How does an antibody grip a surface where clustered, positively charged arginines lie beside tyrosines, valines and acidic side chains? This is the problem posed by a DUF4258 domain-containing protein from Planctomycetota.

Target sequence: MIDATIIWDLEDDPEGNVQHLAEHGITVEEAEEVLRDPRSRTGRSRRTGRPQVFGSTSTGKFITVIWEEVLDDPRTIYPVTAYEVPPPQGRKR

Starting antibody Fv: VH: QVQLVQSGAEVKKPGASVKVSCKGSGYISRFSEFHWVRQAPGQRLEWIGEIFLYSGKTRYNQKFKGRVTLTVDISASTAYMELSSLRSEDTAVYYCARLSPRDHGQMIWGQGTLVTVSS VL: DVVMTQSPLSLPVTPGEPASISCRSSQSVLDNSGINYLNWYLQKPGQSPQLLIYGASNRFSGVPDRFSGSGSGTDFTLKISRVEAEDVGVYYCMQLLDIPFTFGQGTKVEIK

Predicted complex (target, then binder):
Amino acid sequence: MIDATIIWDLEDDPEGNVQHLAEHGITVEEAEEVLRDPRSRTGRSRRTGRPQVFGSTSTGKFITVIWEEVLDDPRTIYPVTAYEVPPPQGRKR
Amino acid sequence: QVQLVQSGAEVKKPGASVKVSCKGSGYISRFSEFHWVRQAPGQRLEWIGEIFLYSGKTRYNQKFKGRVTLTVDISASTAYMELSSLRSEDTAVYYCARLSPRDHGQMIWGQGTLVTVSS
Amino acid sequence: DVVMTQSPLSLPVTPGEPASISCRSSQSVLDNSGINYLNWYLQKPGQSPQLLIYGASNRFSGVPDRFSGSGSGTDFTLKISRVEAEDVGVYYCMQLLDIPFTFGQGTKVEIK
């Protein structure tokens, strides 16, 4: 579970993270679901070292969310991108 | 429509430092990464390091660690590479490049800056 | 460091004929998200490297469809279906998964 304030841009901001995730077919609710779920697997992006989480949504997707840490106190994160990925072996949708 | 424009050619003596600038035009996401790569005559392209525009966080090729400093000016959408303790082997064309985590590897390069180190 | 090995290093071609360039990495460049972080660049004489292919197989905007990329993991191929005179230059593969990011030796394509 990610214990932080999450920043979302306005829904109609064409350069914001809400619209960017929507281009990948992922809603704010789906991303928050995965970020907040204690079962989600956290780690680091191999390419950038950015924080990354993998998890399932109640809508039947397996996704990853990548974010930046933007403030330390209170801990505040900004989801930069998210997209659907192949689920781990043995998980089916 | 993002373009990267680098500062002009430089001639330096051994032991000096050089600072190359790389300015982005058009919209540049604050979560962009700026990368630096060099091409010496007769040698492979070498990745020097990267800097994350928003956080200022850096990762360096260990070959250059201790001699290279990468910085950014967020308000100007400009990245800088400073290379110190120059040697003749540092004579190369230095390229900046830009990448965003949203672009899945679409790394776009600047025009290059020739740095010549000679006594 | 991940070693990138290109073959051939020199490729003389006749205009209108196909060309094929191989790139092999010493470690997989396929990440846990299913993305191959493998790019192809063309450096025309006197110019900076220009992106042709990203993610092993995706043509960058404005790149002609005669260019195609394929492969996954450690073995990758760039194909030019019909070489044109403007395609002359040095082709590089680059992995951008593990730092330091690394490049192949280059393949010089020239008209014979």
């Amino acid at each position: 579970m990610i214990d932080a304030t999450i920043i979302w841009d306005l829904e109609d901001d064409p350069e914001g993270n809400v619209q960017h995730l929507a281009e990948h077919g992922i809603t704010v609710e789906e991303a928050e679901e995965v970020l907040r779920d204690p079962r989600s697997r956290t780690g680091r992006s191999r390419r950038t070292g950015r924080p990354q989480v993998f998890g399932s949504t109640s809508t039947g997707k397996f996704i990853t969310v990548i974010w930046e840490e933007v403030l330390d106190d209170p801990r505040t994160i900004y989801p930069v991108t998210a997209y659907e990925v192949p689920p781990p072996q043995g998980r089916k949708r | 429509q993002v373009q990267l424009v680098q500062s002009g050619a430089e001639v330096k003596k051994p032991g000096a430092s050089v600072k190359v600038s790389c300015k982005g035009s058009g919209y540049i996401s604050r979560f962009s990464e700026f990368h630096w790569v060099r091409q010496a005559p007769g040698q492979r392209l070498e990745w020097i390091g990267e800097i994350f525009l928003y956080s200022g966080k850096t990762r360096y090729n260990q070959k250059f660690k201790g001699r290279v400093t990468l910085t950014v000016d967020i308000s100007a959408s400009t990245a800088y590479m400073e290379l110190s303790s120059l040697r003749s082997e540092d004579t190369a064309v230095y390229y900046c490049a830009r990448l965003s985590p949203r672009d899945h590897g679409q790394m776009i390069w600047g025009q290059g800056t020739l740095v010549t180190v000679s006594s | 460091d991940v070693v990138m090995t290109q073959s051939p290093l020199s490729l003389p071609v006749t205009p209108g004929e196909p060309a094929s360039i191989s790139c092999r990495s010493s470690q997989s460049v396929l990440d846990n998200s299913g993305i191959n972080y493998l790019n192809w660049y063309l450096q025309k004489p006197g110019q900076s490297p220009q992106l042709l292919i990203y993610g092993a197989s995706n043509r960058f905007s404005g790149v002609p469809d005669r260019f195609s990329g394929s492969g996954s993991g450690t073995d990758f191929t760039l194909k030019i279906s019909r070489v044109e005179a403007e395609d002359v230059g040095v082709y590089y593969c680059m992995q951008l998964l593990d730092i330091p990011f690394t490049f192949g030796q280059g393949t010089k394509v020239e008209i014979k």

Every structure here is predicted, and each binding outcome is computed from those structures rather than measured. H: and L: mark the antibody's heavy and light chains, target residues have no prefix, and numbering is sequential along each chain. Each mutant is made from and compared with the current lead, initially the starting design.

## Mutant 1

Q: What does H:E33Q in CDR-H1 do?

A: Predicted affinity is far lower. H:Glu33 forms salt bridges with Arg47 and Arg50, whereas the mutant has no reliable pose. Glutamine is similar in size but neutral, suggesting that charge matters.

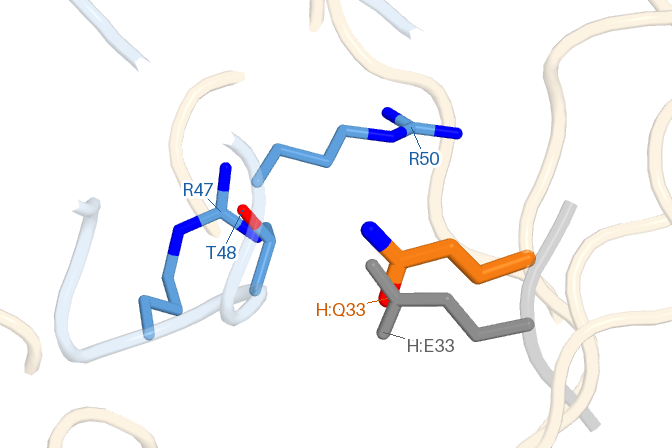
H:E33Q beside Arg47, Thr48 and Arg50, with the old side chain gray, the new one orange and target residues blue. These views use one predicted model apiece and draw its polar contacts as dashes; the discussion ignores those that don't recur across predictions.

## Mutant 2

Q: How does H:E33D + H:F52L + H:P101N fare?

A: It is far less likely to bind, by the model, and cannot be placed with confidence. In the current lead, H:Phe52 rests against Thr48 and Arg50, and H:Pro101 against Arg50 and Val80. Aspartate keeps the charge of H:Glu33 but may lack its reach, though any of the replacements could be responsible.

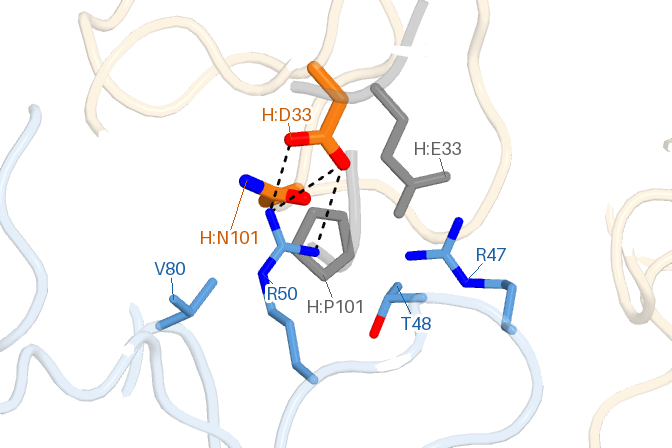
H:P101N and H:E33D near Arg47, Thr48, Arg50 and Val80.

## Mutant 3

Q: What follows from H:Y54L in CDR-H2?

A: Predicted affinity is about the same, and the current lead stays. Leucine meets Tyr78 where tyrosine meets Val70. H:Phe31 gains Asn17 but loses its Arg50 and Glu68 contacts, and the bridge from H:Glu33 to Arg50 disappears, so that bridge seems dispensable.

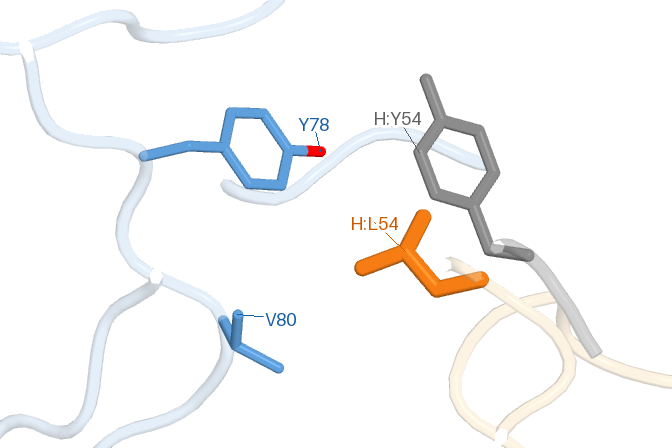
H:Y54L near Tyr78 and Val80, with the old binder overlaid on the new pose.

## Mutant 4

Q: What is the effect of H:F31H + L:S33N + L:L97V?

A: The mutant is predicted to bind more weakly. The pose shifts, and H:His31 hydrogen-bonds to Tyr78 but lacks phenylalanine's packing against Glu68 and Val80. L:Asn33 loses serine's hydrogen bonds to Gln52 and Tyr83, while L:Val97 stays beside Arg46 and Arg47. New salt bridges from H:Arg30 to Asp9 and Asp13 apparently fail to compensate.

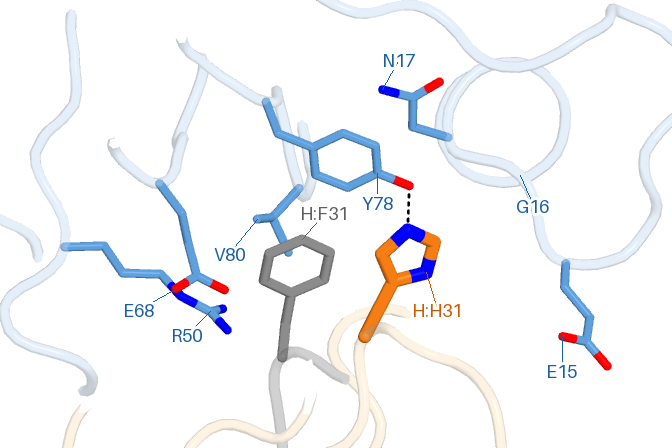
H:F31H with Arg50, Glu68, Tyr78 and Val80.

## Mutant 5

Q: How does H:Y27K + H:E33G + L:L97Y compare?

A: It is computed to be strongly unfavorable, with no dependable pose. Glycine removes the acid that pairs with the arginines. Disturbing H:Tyr27 at Glu15, or L:Leu97 at Arg46 and Arg47, may also contribute.

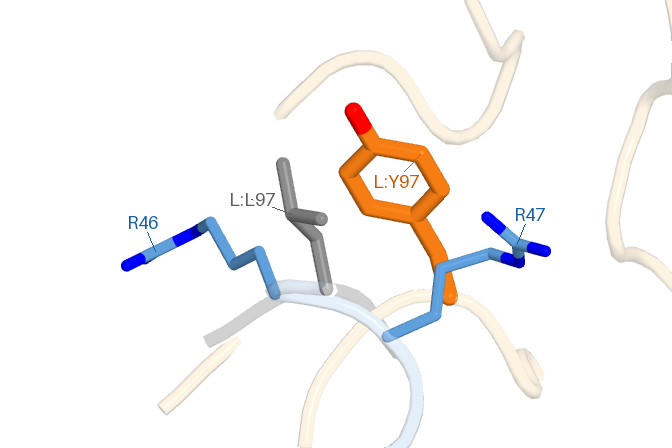
L:L97Y beside Arg46 and Arg47.

## Mutant 6

Q: What happens with H:E33T + L:D98Q?

A: Predicted affinity is much lower, and the pose is uncertain. L:Asp98 normally pairs with Arg46, so both replacements neutralize partners of the arginine cluster, a plausible cause.

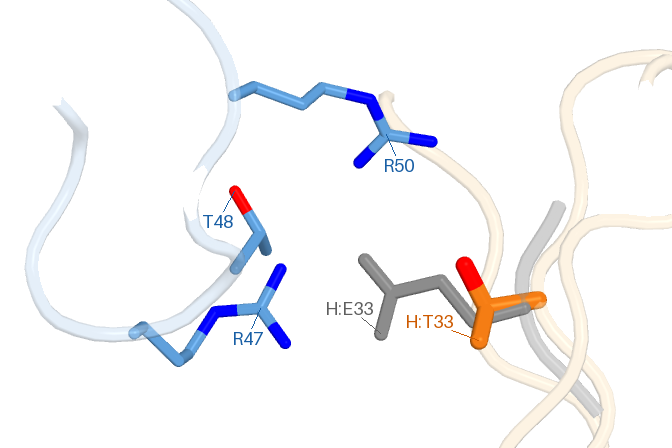
H:E33T near Arg47, Thr48 and Arg50, with the mutant overlaid on the earlier pose.

## Mutant 7

Q: What does H:R59E + H:H104F + L:F101D do?

A: By the model, binding is far less likely. In the current lead, H:Arg59 hydrogen-bonds to the Arg47 backbone, H:His104 lies against Tyr83, and L:Phe101 only grazes Arg47. Without a trustworthy new pose, the cause remains unresolved.

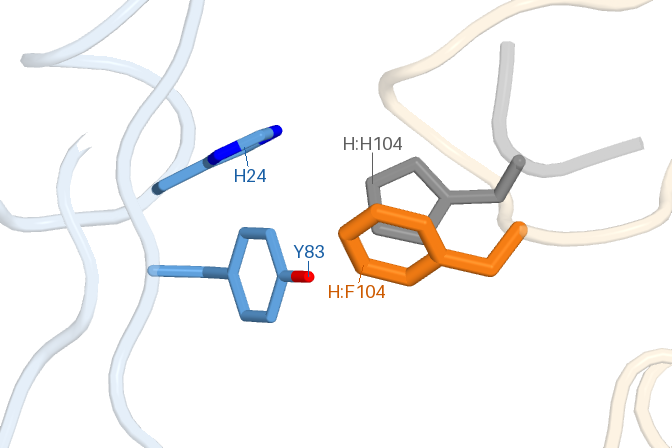
H:H104F beside His24 and Tyr83.

## Mutant 8

Q: How does H:K57P + H:R102H + L:L96E fare?

A: Weaker binding is predicted, with no well-defined pose. H:Lys57 and L:Leu96 have little target contact, but H:Arg102 hydrogen-bonds to the backbones of Glu15 and Val80. The shorter histidine may not span that gap, although its effect is not isolated.

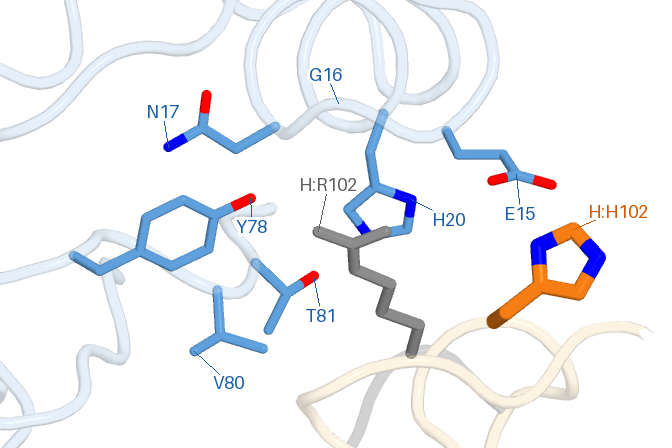
H:R102H near Glu15, His20 and Val80, with the mutant overlaid on the earlier pose.

## Mutant 9

Q: What follows from H:Y54H + H:P101E + L:Y37F?

A: Predicted affinity is higher, and this becomes the current lead. Where proline offers only packing, H:Glu101 in CDR-H3 forms salt bridges with Arg47 and Arg50 and hydrogen bonds with Ser45 and Thr48. H:His54 and L:Phe37 retain contact with Val70 and Arg47, respectively. The new acid is a plausible contributor, but the gain belongs to the set.

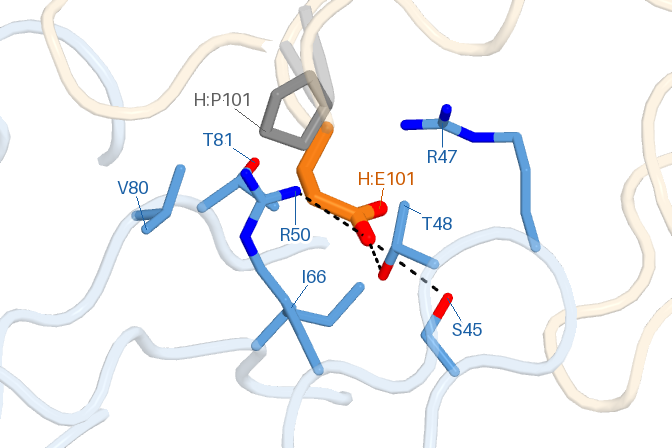
H:P101E among Ser45, Arg47, Thr48, Arg50 and Ile66.

## Mutant 10

Q: What is the effect of H:F52K + H:H104P?

A: The mutant is predicted to bind more tightly, and both replacements carry forward. H:Lys52 gives up phenylalanine's contacts with Thr48 and Arg50, while H:Pro104 still meets Tyr83. Elsewhere, H:Arg30 pairs with Glu68, the H:Arg102 backbone bonds to His20 and Thr81, and H:Glu33 loses Arg50. Proline may stiffen CDR-H3 usefully, but neither replacement is tested alone.

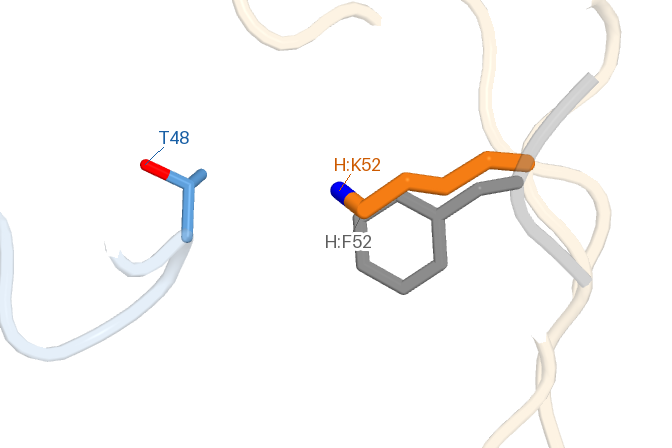
H:F52K near Thr48, with the old binder overlaid on the new pose.

## Mutant 11

Q: How does H:R30T + H:R59Y + H:E101D compare?

A: Much weaker binding is predicted. H:Thr30 loses the salt bridge to Glu68, and H:Asp101 touches Val80 instead of pairing with Arg50, perhaps because it is too short. H:Tyr59 makes no lasting contact, and H:Arg102 lets go of Val80. These effects cannot be separated.

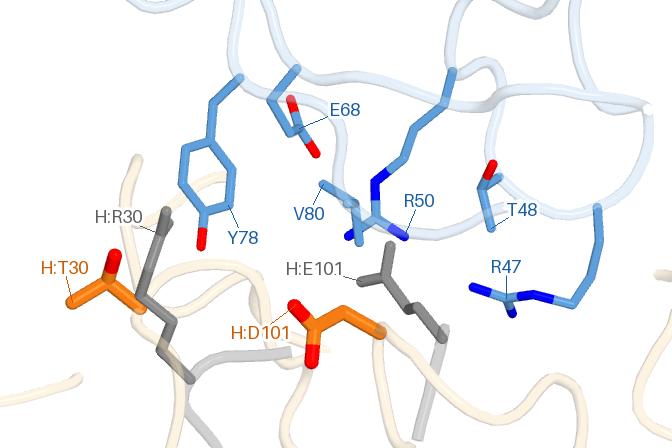
H:E101D and H:R30T with Thr48, Arg50, Glu68 and Val80.

## Mutant 12

Q: What happens with H:E101P, which restores the starting residue?

A: The replacement is computed to be highly unfavorable. Proline only brushes Arg50, without glutamate's salt bridge or Thr48 packing. H:Arg30 also loses Glu68 and H:Arg102 loses Val80, suggesting that the glutamate anchors the wider interface.

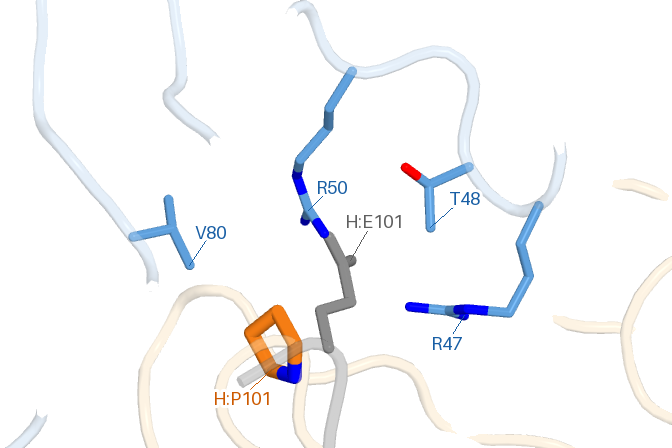
H:E101P near Arg47, Thr48, Arg50 and Val80.

## Mutant 13

Q: What does H:S29F in CDR-H1 do?

A: Tighter binding is predicted, making this the current lead. Neither side chain touches the target consistently, so direct contacts do not explain the gain. H:Lys52 now meets Thr48 and H:His54 meets Arg50, possibly through a change in loop shape.

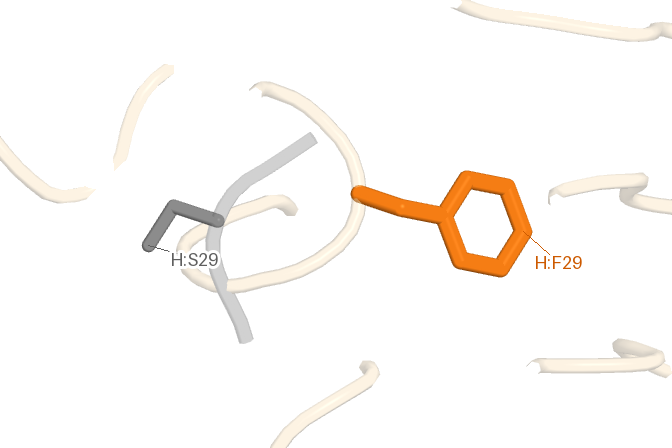
H:S29F, with the old binder overlaid on the new pose and no target residue near enough to draw.

## Mutant 14

Q: How does the reversion L:F37Y in CDR-L1 fare?

A: Predicted affinity is essentially unchanged, and L:Phe37 stays. Either ring lies against Arg47, so the hydroxyl appears unimportant. H:Lys52 comes near the like-charged Arg47 without an evident net cost.

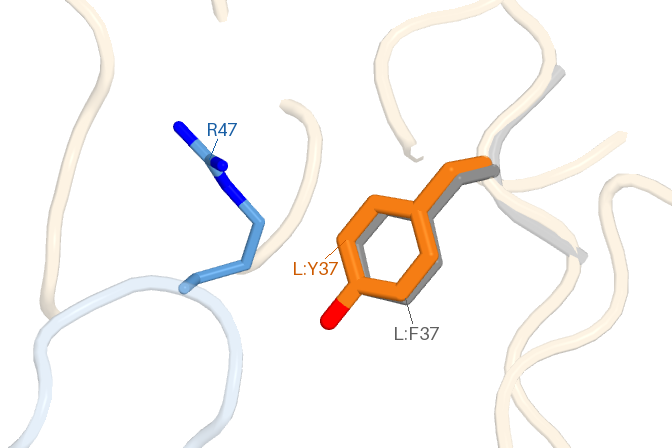
L:F37Y beside Arg47.

## Mutant 15

Q: What follows from H:R102L in CDR-H3?

A: The mutant is much less likely to bind, by the model. Leucine packs against His20, His24 and Thr81 and keeps the backbone bond to Thr81. It cannot supply arginine's hydrogen bonds to Tyr78 and the Glu15 and Val80 backbones, which probably explains the drop.

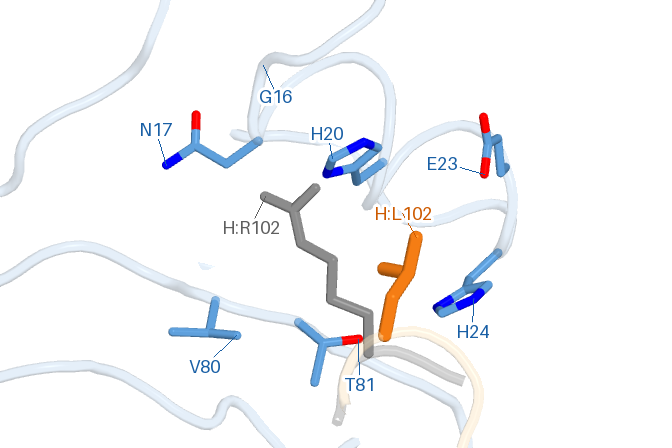
H:R102L among His20, His24, Val80 and Thr81.

## The overall best

Mutant 13 is the best design, with far higher predicted affinity than the start. It carries H:S29F + H:F52K + H:Y54H + H:P101E + H:H104P + L:Y37F.

Final sequence: VH: QVQLVQSGAEVKKPGASVKVSCKGSGYIFRFSEFHWVRQAPGQRLEWIGEIKLHSGKTRYNQKFKGRVTLTVDISASTAYMELSSLRSEDTAVYYCARLSERDPGQMIWGQGTLVTVSS VL: DVVMTQSPLSLPVTPGEPASISCRSSQSVLDNSGINFLNWYLQKPGQSPQLLIYGASNRFSGVPDRFSGSGSGTDFTLKISRVEAEDVGVYYCMQLLDIPFTFGQGTKVEIK

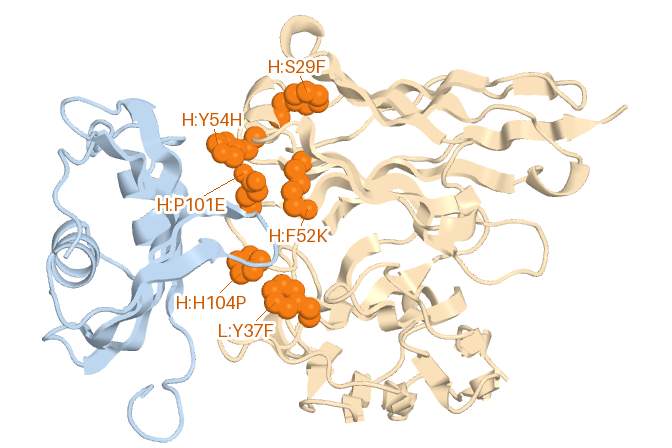
The final complex, with the target pale blue, the binder pale orange and side chains that differ from the start as orange spheres.

## What this target wants

The predictions most clearly favor adjacent, opposite charges in CDR-H3: H:Glu101 to pair with Arg50, and H:Arg102 to donate hydrogen bonds to Tyr78 and the target backbone. Proline at the first or leucine at the second sharply lowers predicted affinity.

Around them, the modelled interface uses basic H:Arg30 at Glu68 and aromatic rings from H:Tyr27 at Glu15, H:Phe31 at Tyr78 and Val80, and L:Phe37 or L:Tyr37 at Arg47. Nonpolar H:Pro104 and L:Ile35 cover Tyr83. Most of these roles are not tested singly. H:Phe29 is favored, apparently indirectly, while heavy-chain position 54 accepts varied side chains.

The predictions argue against removing or shortening acids that face the arginine cluster, though shortening is tested only in combinations. That includes H:Glu33: every mutant replacing it in the starting design is predicted to bind far more weakly, although it is not among the final contacts.